Side-chain requirements for a nanobody against a Variovorax HicB family protein

A site built from strands, loops and a stretch of helix poses a mixed chemical problem. A binder must cover nonpolar side chains while giving nearby charges and backbone groups either a polar partner or access to water. The site considered here belongs to a HicB family protein from Variovorax, and the binder is a nanobody (VHH) of 116 residues.

Target sequence: MRHSQKHRGKTIVVHARHREHRHGYAWTYSVEELPAIAGCGITGDDPGAREIALRQAMCAARRAIDQLDEARIPPGGGTPGLAMG

Starting design: QVQLQESGGGLVQAGGSLRLSCAASGNIDSNYSLGWYRQAPGKEREFVAGISSKGTLYADSVKGRFTISRDNAKNTVYLQMNSLKPEDTAVYYCAAKNREEFEFYWGQGTQVTVSS

Predicted structure:
């Protein structure tokens, strides 16, 4: 199931998957309109961890987009991908 | 599955240049964004440059000095680093992200050390 959200005119896409050889969930995100903006992270094994991972991915992506708007708004260039964990 | 192998790191004097390579193997296609990240001692890993079918993107700290490019026939991405500064010293990691699916892959990293 595809999890996506609009934020400041950008489409965030997130995924989460259980880690086969380790505890917890891995998550990733991408932003359709901003090539190369992406991130990943992990969560623990608490109940609801998959939903927590999806929420963390969304928050990380929103933060990366927000940081673009706050620091500088040049289209298509020079913005750090600060969503890396 | 995708595997990423970086090369080209080393020791260089400030003002010098290096070219990093990242060879991607496995099931990689145009849906993947490829990029470079770096991590200095005691700091979080930060985005440096990325390339996808929709274009390129650079961190402000490297814009004008670094150039990312991709050879699709070789599934290889390059980072040309010019006018290097001591603050560019870090382990440089290649990364690949499928733009529509879960998959995100890291390389093992290559050390770049810029001496004054």
């Amino acid at each position: 199931m595809r999890h996506s959200q609009k934020h400041r005119g950008k489409t965030i896409v997130v995924h989460a998957r259980h880690r086969e050889h380790r505890h917890g969930y891995a998550w990733t995100y991408s932003v359709e309109e901003l090539p190369a903006i992406a991130g990943c992270g992990i969560t623990g094994d608490d109940p609801g961890a998959r939903e927590i991972a999806l929420r963390q991915a969304m928050c990380a992506a929103r933060r990366a987009i927000d940081q673009l708007d706050e620091a500088r708004i040049p289209p298509g260039g020079g913005t750090p991908g600060l969503a890396m964990g | 599955q995708v595997q990423l192998q970086e090369s080209g790191g080393g020791l260089v004097q400030a003002g010098g240049s290096l070219r990093l390579s990242c060879a991607a193997s496995g099931n990689i296609d145009s849906n993947y964004s490829l990029g470079w990240y770096r991590q200095a001692p005691g700091k979080e890993r930060e985005f440096v440059a990325g390339i996808s079918s929709k274009g390129t993107l650079y961190a402000d700290s490297v814009k004008g000095r670094f150039t990312i490019s991709r050879d699709n026939a070789k599934n290889t991405v390059y980072l040309q680093m010019n006018s290097l500064k001591p603050e560019d010293t870090a382990v440089y990691y290649c990364a690949a992200k499928n733009r529509e699916e879960f998959e995100f892959y890291w390389g093992q990293g290559t050390q770049v050390t810029v001496s004054s």

All structures and outcomes are computed rather than measured, with effects on binding inferred from predicted complexes. Numbering is sequential along each chain and follows no antibody scheme. Each variant is made from, and compared with, the best design so far. Swaps always belong to the binder, whose recognition loops are CDR1, CDR2 and CDR3.

(1) Glu100→Arg and Phe104→Lys alter CDR3, where Glu100 makes a backbone hydrogen bond to target His15 and Phe104 lies against target Thr28, Ala38, Gly39 and Cys40. One would expect this variant to bind more weakly than the starting design, which is retained. No reliable pose emerges. A charge on the largely nonpolar patch beneath Phe104 may be costly, although neither swap is tested alone.

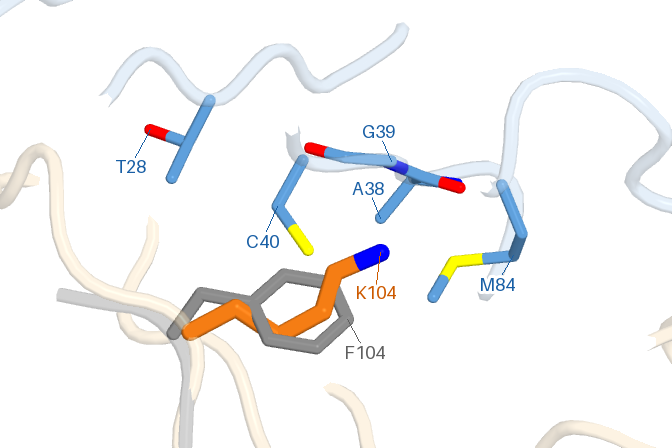
Phe104→Lys laid onto the earlier pose, with the old side chain gray, the new one orange and target residues, including Thr28, Ala38 and Cys40, blue. Here and below, any dashes link polar atoms that lie close in one sampled model; some don't hold up in repeat predictions, and the text doesn't count them.

(2) Ser52→Asp and Ala59→Tyr in CDR2 accompany Phe104→Leu. Ser52 touches target Pro35, Ala59 has no steady partner, and Phe104 covers the patch just described. Together the swaps lower predicted affinity and are dropped. The binder cannot be placed with confidence; leucine may cover less than the ring does, but the other swaps could equally be responsible.

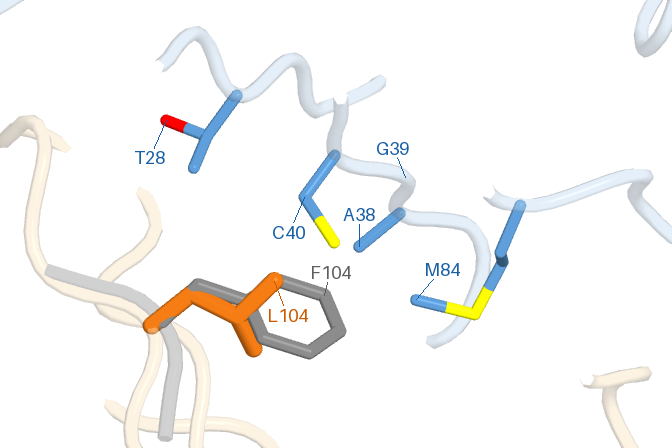
Phe104→Leu near target Thr28, Ala38, Gly39 and Cys40.

(3) Lys97→Phe replaces a CDR3 residue resting against target Thr28, Ser30 and Ala38. Our model suggests that this enhances recognition, and the swap is carried forward. Phenylalanine meets the same residues, probably covering them without the cost of removing water from a charge. The pose also shifts: binder Ser52 gains target Ala36, and binder Leu57 gains Leu34 and Ala36. Meanwhile, binder Glu100 loses its bond to target His15, and binder Phe102 leaves Arg17 and Ala26.

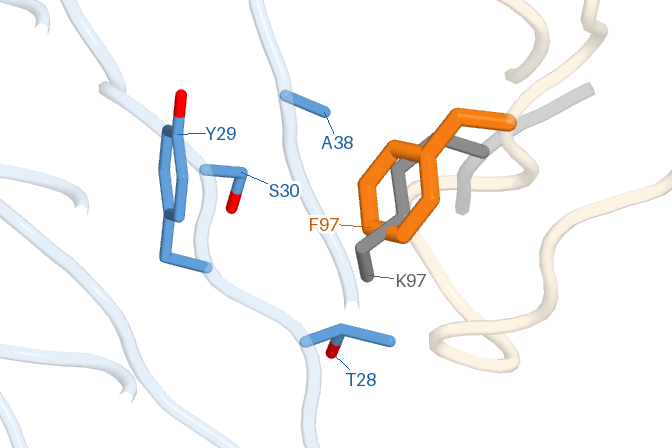
Lys97→Phe beside target Thr28, Tyr29, Ser30 and Ala38.

(4) Arg99→His changes a CDR3 residue that leans on target Pro35. What it produces is weaker predicted binding, so arginine stays. The variant has no dependable pose, and contacts therefore cannot explain the loss in this setting.

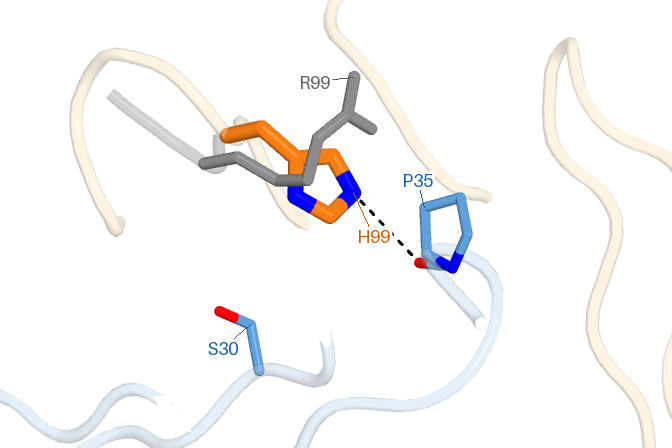
Arg99→His near target Ser30 and Pro35.

(5) Ser52→Glu, Gly55→Leu and Phe102→Asn are evaluated together. Ser52 contacts target Pro35 and Ala36, Gly55 in CDR2 grazes Ala36, and Phe102 now meets target Val13 and His15. The result is predicted to be a far looser binder and is set aside. Its placement is uncertain, but glutamate may be too large for position 52, close against the target loop.

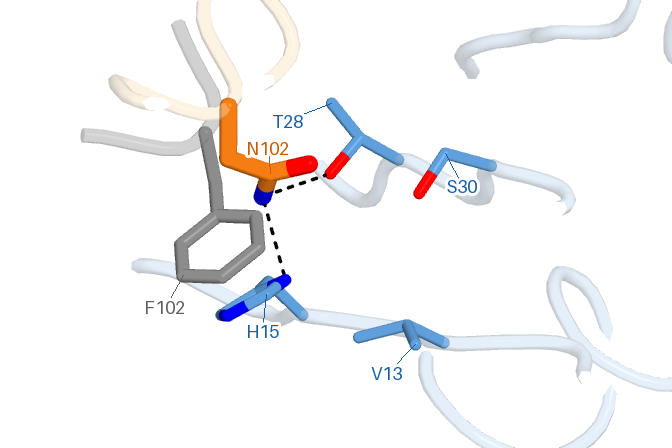
Phe102→Asn with target Val13, His15, Thr28 and Ser30.

(6) Arg99→Tyr, Phe102→Leu and Phe104→Tyr change the CDR3 residues that touch, respectively, target Pro35, the Val13 and His15 pair, and Ala38 through Cys40. One would expect this variant to bind far more weakly than the best design so far, which stands. With no trustworthy complex to inspect, the loss cannot be assigned to one swap.

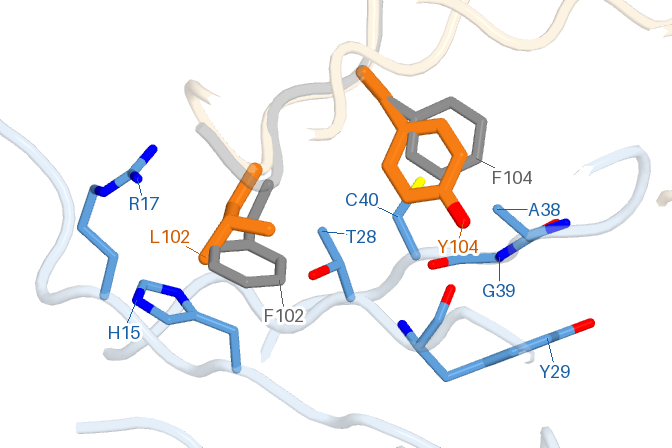
Phe104→Tyr and Phe102→Leu laid onto the earlier pose, near target His15, Arg17, Ala38 and Cys40.

(7) Ser52→Asn is paired with Phe104→Tyr; the serine adjoins target Pro35 and Ala36, and the phenylalanine covers Ala38 through Cys40. The pair sharply lowers computed affinity and is discarded. The geometry is unresolved. Tyrosine at 104 is shared with the preceding variant, suggesting that its hydroxyl suits the patch poorly, though asparagine may also crowd the target loop.

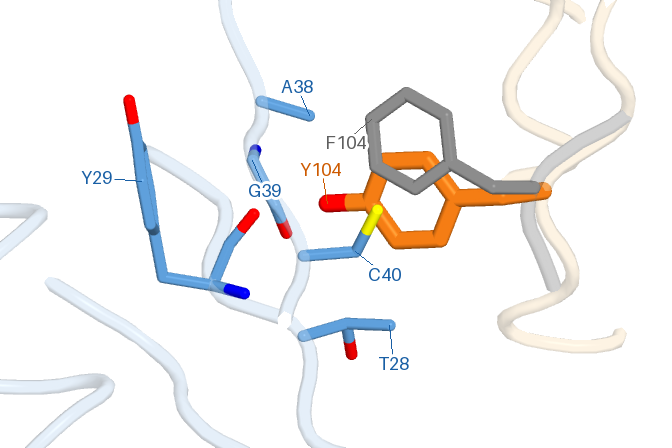
Phe104→Tyr laid onto the earlier pose, beside target Thr28, Ala38, Gly39 and Cys40.

(8) Leu57→Glu, Phe102→Leu and Phe104→His come together. Leu57 in CDR2 nestles against target Leu34, Ala36 and Ile37, while the rings meet target Val13 and His15, and Ala38 through Cys40. Our model suggests that the combination greatly hinders recognition, and it is not kept. No clear pose is found; placing polar groups at 57 and 104 plausibly sacrifices nonpolar burial.

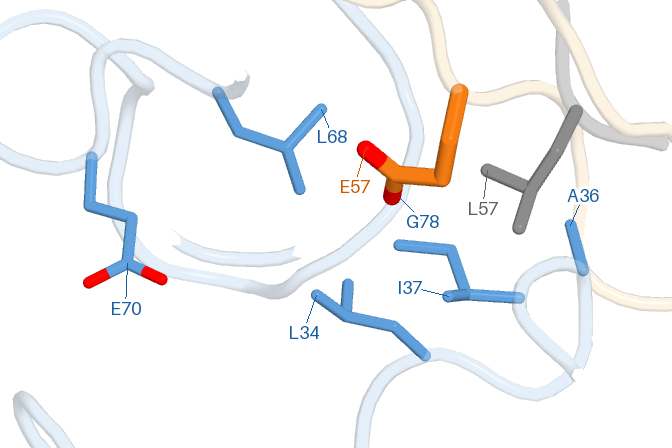
Leu57→Glu among target Leu34, Ala36, Ile37 and Leu68.

(9) Gly55→Glu, Ala59→Phe and Glu101→Leu span CDR2 and CDR3. Gly55 only brushes target Ala36, Ala59 lacks a steady contact, and Glu101 scarcely reaches target Arg17. What these swaps produce is much tighter predicted binding, and all are carried forward. Glu55 lies along target Leu34, Pro35 and Ala36 and hydrogen bonds to the Ala36 backbone, while Phe59 meets target Ala64, Gln67 and Leu68 at the end of a helix. Leu101 remains marginal, so the added CDR2 contacts are the likelier cause, although no swap is isolated.

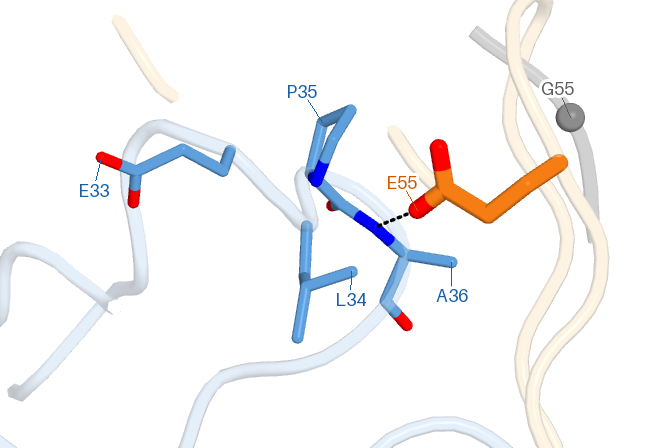
Gly55→Glu alongside target Glu33, Leu34, Pro35 and Ala36.

(10) Ser52→Leu enlarges the residue facing target Pro35 and Ala36. The modelled result is a far looser binder, and serine is retained. Leucine touches only Pro35; binder Lys54 loses that proline, and binder Glu55 loses both target Leu34 and its bond to the Ala36 backbone. Extra bulk here appears to push neighbouring CDR2 residues off the target loop.

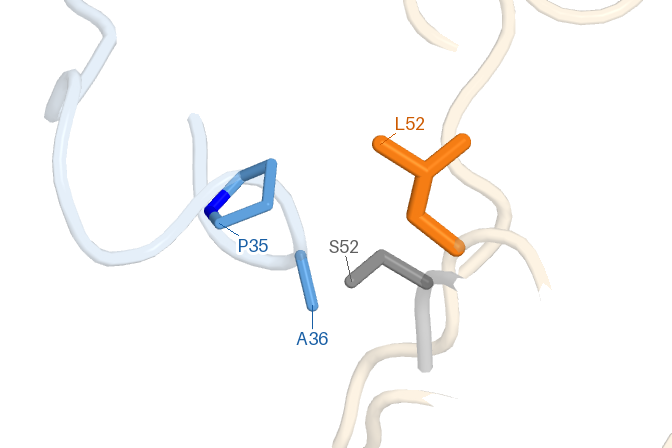
Ser52→Leu facing target Pro35 and Ala36.

(11) Glu55→Arg reverses the charge of the residue that spans target Leu34 through Ala36 and bonds to the Ala36 backbone. One would expect much weaker binding, so glutamate stays. Arginine keeps only Leu34, while binder Lys54 and Phe104 lose target Pro35 and Thr28, respectively. A carboxylate can accept a hydrogen bond from a backbone amide and arginine's side chain cannot, which may explain the difference.

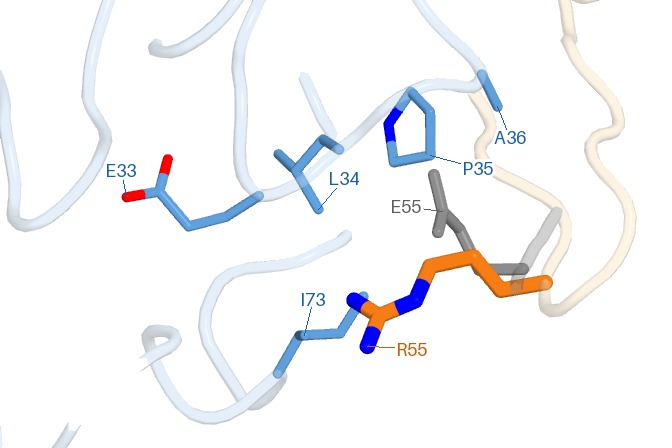
Glu55→Arg near target Glu33, Leu34, Pro35 and Ala36.

(12) Tyr58→Asn changes a CDR2 residue whose backbone hydrogen bonds to that of target Asp69. The swap lowers predicted affinity and is dropped. Asparagine makes only glancing contact with target Gln67, Leu68 and Asp69. Since the lost bond belongs to the main chain, the tyrosine ring probably helps hold this segment in position.

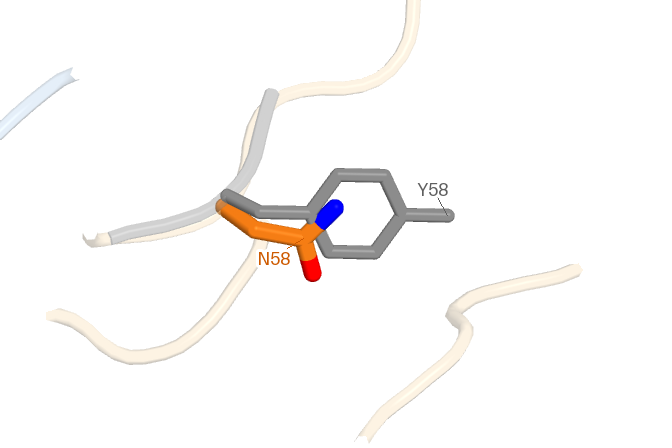
Tyr58→Asn, with no target residue close enough to be drawn.

(13) Ser52→Trp, Arg99→Met and Phe102→Thr replace residues touching, in turn, target Pro35 and Ala36, Pro35 alone, and Val13 and His15. Our model suggests that they severely hinder recognition, and none is kept. No credible arrangement emerges. Tryptophan at 52 fits the crowding inferred for leucine, without clearing the other swaps.

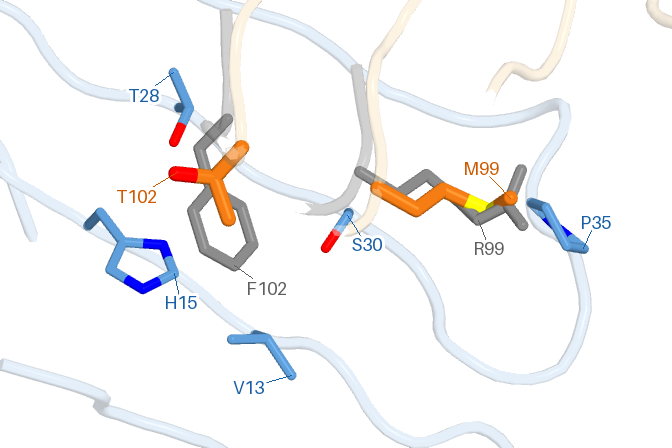
Phe102→Thr and Arg99→Met near target Val13, His15 and Pro35.

(14) Phe102→Asp substitutes an acid for the ring lying against target Val13 and His15. What it produces is essentially unaltered predicted binding, and the best design so far stands. Aspartate touches and hydrogen bonds to His15 and forms a salt bridge with target Arg17, while binder Phe104 loses target Thr28. Polar gains seem to offset lost packing, so position 102 need not be aromatic.

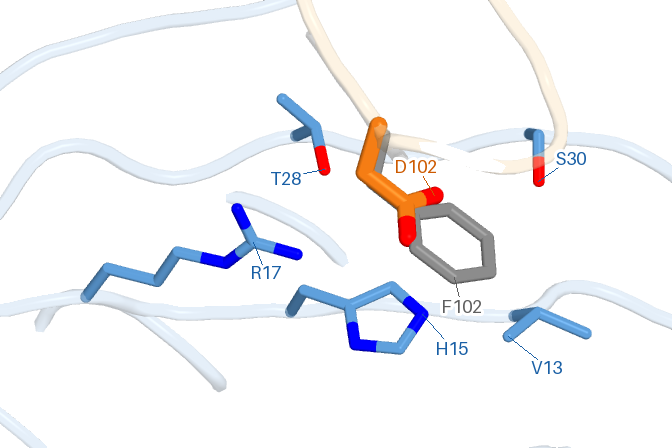
Phe102→Asp beside target Val13, His15 and Arg17.

(15) Leu57→Phe, Phe59→Trp and Leu101→Phe each add bulk. Leu57 contacts target Leu34, Ala36, Ile37 and Leu68, Phe59 meets target Ala64, Gln67 and Leu68, and Leu101 skims target Arg17. The variant is computed to be a far looser binder and is rejected. Its pose is indeterminate, but larger rings at 57 and 59 may overfill the space around target Leu68.

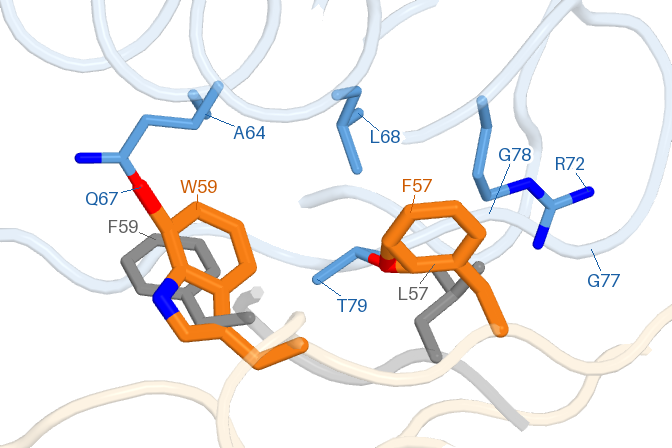
Leu57→Phe and Phe59→Trp near target Ala64, Gln67, Leu68 and Arg72.

(16) Gly50→Phe and Ser52→Phe introduce rings into CDR2, where Gly50 just reaches target Ala36 and Ser52 sits against Pro35 and Ala36. One would expect far weaker binding, and both swaps are discarded. The prediction settles on no firm placement. Crowding of the target loop is again plausible, although the share of position 50 is unknown.

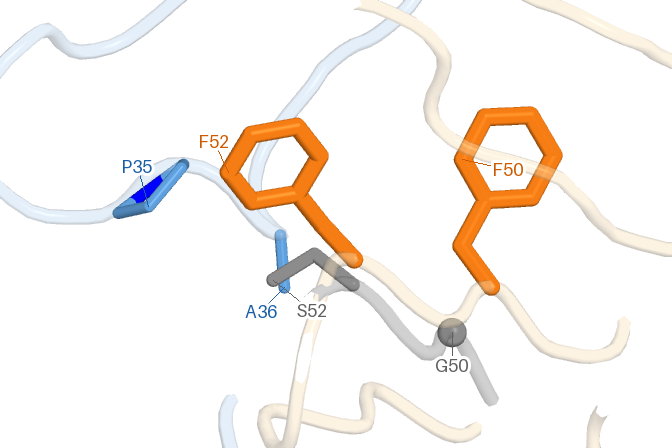
Ser52→Phe and Gly50→Phe beside target Pro35 and Ala36.

(17) Ser33→Tyr alters a CDR1 residue that hydrogen bonds to the backbone of target Pro35. The swap greatly lowers predicted affinity, so serine stays. New contacts cannot be read reliably. Tyrosine carries its hydroxyl much farther from the main chain, and probably forfeits the bond while obstructing the loop.

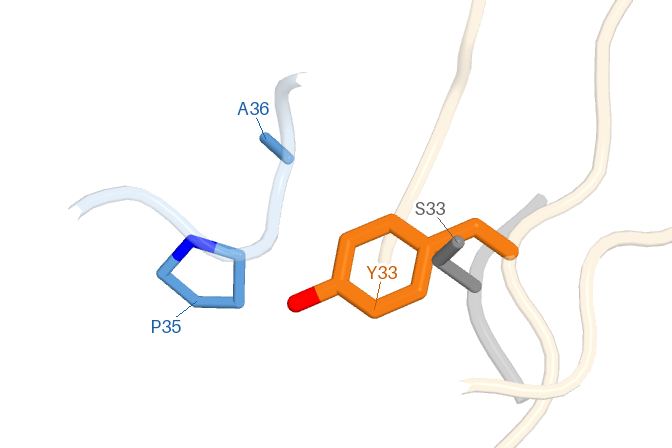
Ser33→Tyr near target Pro35 and Ala36.

(18) Phe59→Leu, Glu103→Gly and Phe104→Ser all shorten side chains. Phe59 rests on target Ala64, Gln67 and Leu68, Glu103 in CDR3 grazes target Arg17, and Phe104 covers target Thr28 and Ala38 through Cys40. Our model suggests that the set strongly hinders recognition, and it is not adopted. The complex is poorly defined; removing aromatic cover from separate patches is a reasonable explanation.

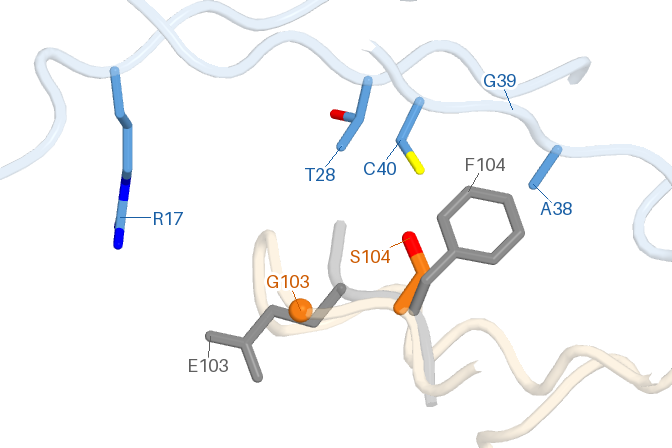
Phe104→Ser and Glu103→Gly with target Arg17, Thr28, Ala38 and Cys40.

(19) Arg99→His and Phe102→Pro replace the residues touching target Pro35 and target Val13 and His15, respectively. What the pair produces is tighter predicted binding, and both are kept. His99 lies against Pro35 and hydrogen bonds to its backbone, while Pro102 touches His15 and makes a backbone hydrogen bond to target Arg17. Histidine alone fares worse in variant 4, so its effect seems to depend on context. Proline may shape CDR3 to suit it, or the swaps from variant 9 may position it differently.

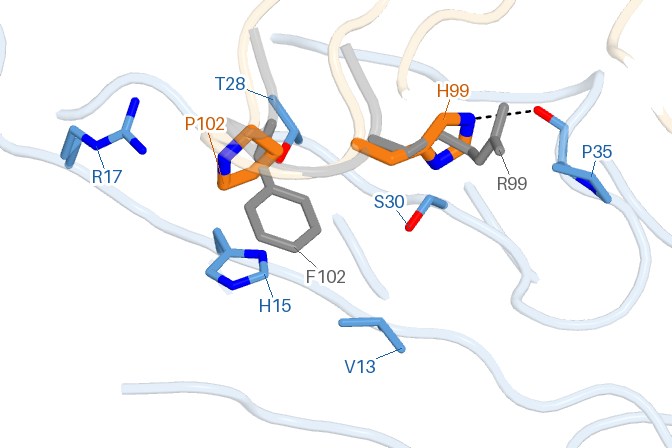
Phe102→Pro and Arg99→His near target His15, Arg17 and Pro35.

The best design overall is variant 19, which carries Gly55→Glu, Ala59→Phe, Lys97→Phe, Arg99→His, Glu101→Leu and Phe102→Pro. Its interface is modelled with confidence, and it is predicted to bind far more tightly than the starting design.

Final design: QVQLQESGGGLVQAGGSLRLSCAASGNIDSNYSLGWYRQAPGKEREFVAGISSKETLYFDSVKGRFTISRDNAKNTVYLQMNSLKPEDTAVYYCAAFNHELPEFYWGQGTQVTVSS

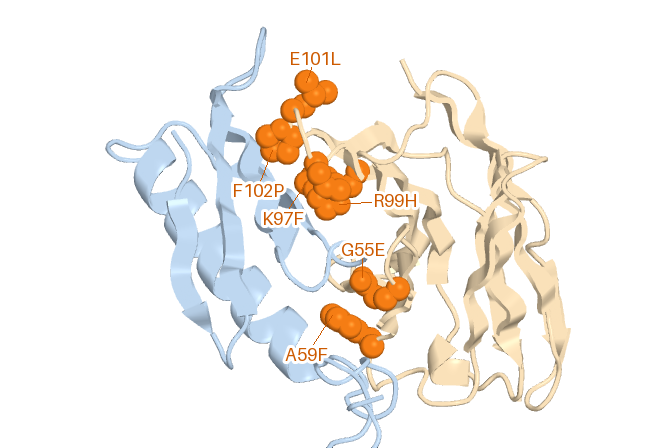
The whole final complex, with the target pale blue, the binder pale orange and side chains that differ from the start as orange spheres.

The predictions favor a binder that grips the target loop from Leu34 to Ala38 through both packing and hydrogen bonds to its backbone. Binder Ser33 and His99 bond to target Pro35, binder Glu55 to Ala36, and framework Tyr37 to Ala38, while a small Ser52 and an aliphatic Leu57 fit against the loop. Around this centre, they favor phenylalanine at binder positions 97, over target Thr28, Ser30 and Ala38; 104, over Ala38 through Cys40; and 59, against the helix end. Only the first of these is tested alone. Binder Tyr58 is also preferred, and in the final complex it engages target Asp69 and Arg72.

Near target His15 and Arg17 there is more freedom: binder position 102 accepts aspartate or, together with His99, proline, and binder Glu103 offers Arg17 a salt bridge. Elsewhere the predictions argue against bulk at binder positions 33 and 52, arginine at 55 and asparagine at 58. Less certainly, because the evidence comes from combined swaps, they also disfavor enlarging 57 and 59 or replacing Phe104 with anything smaller or more polar.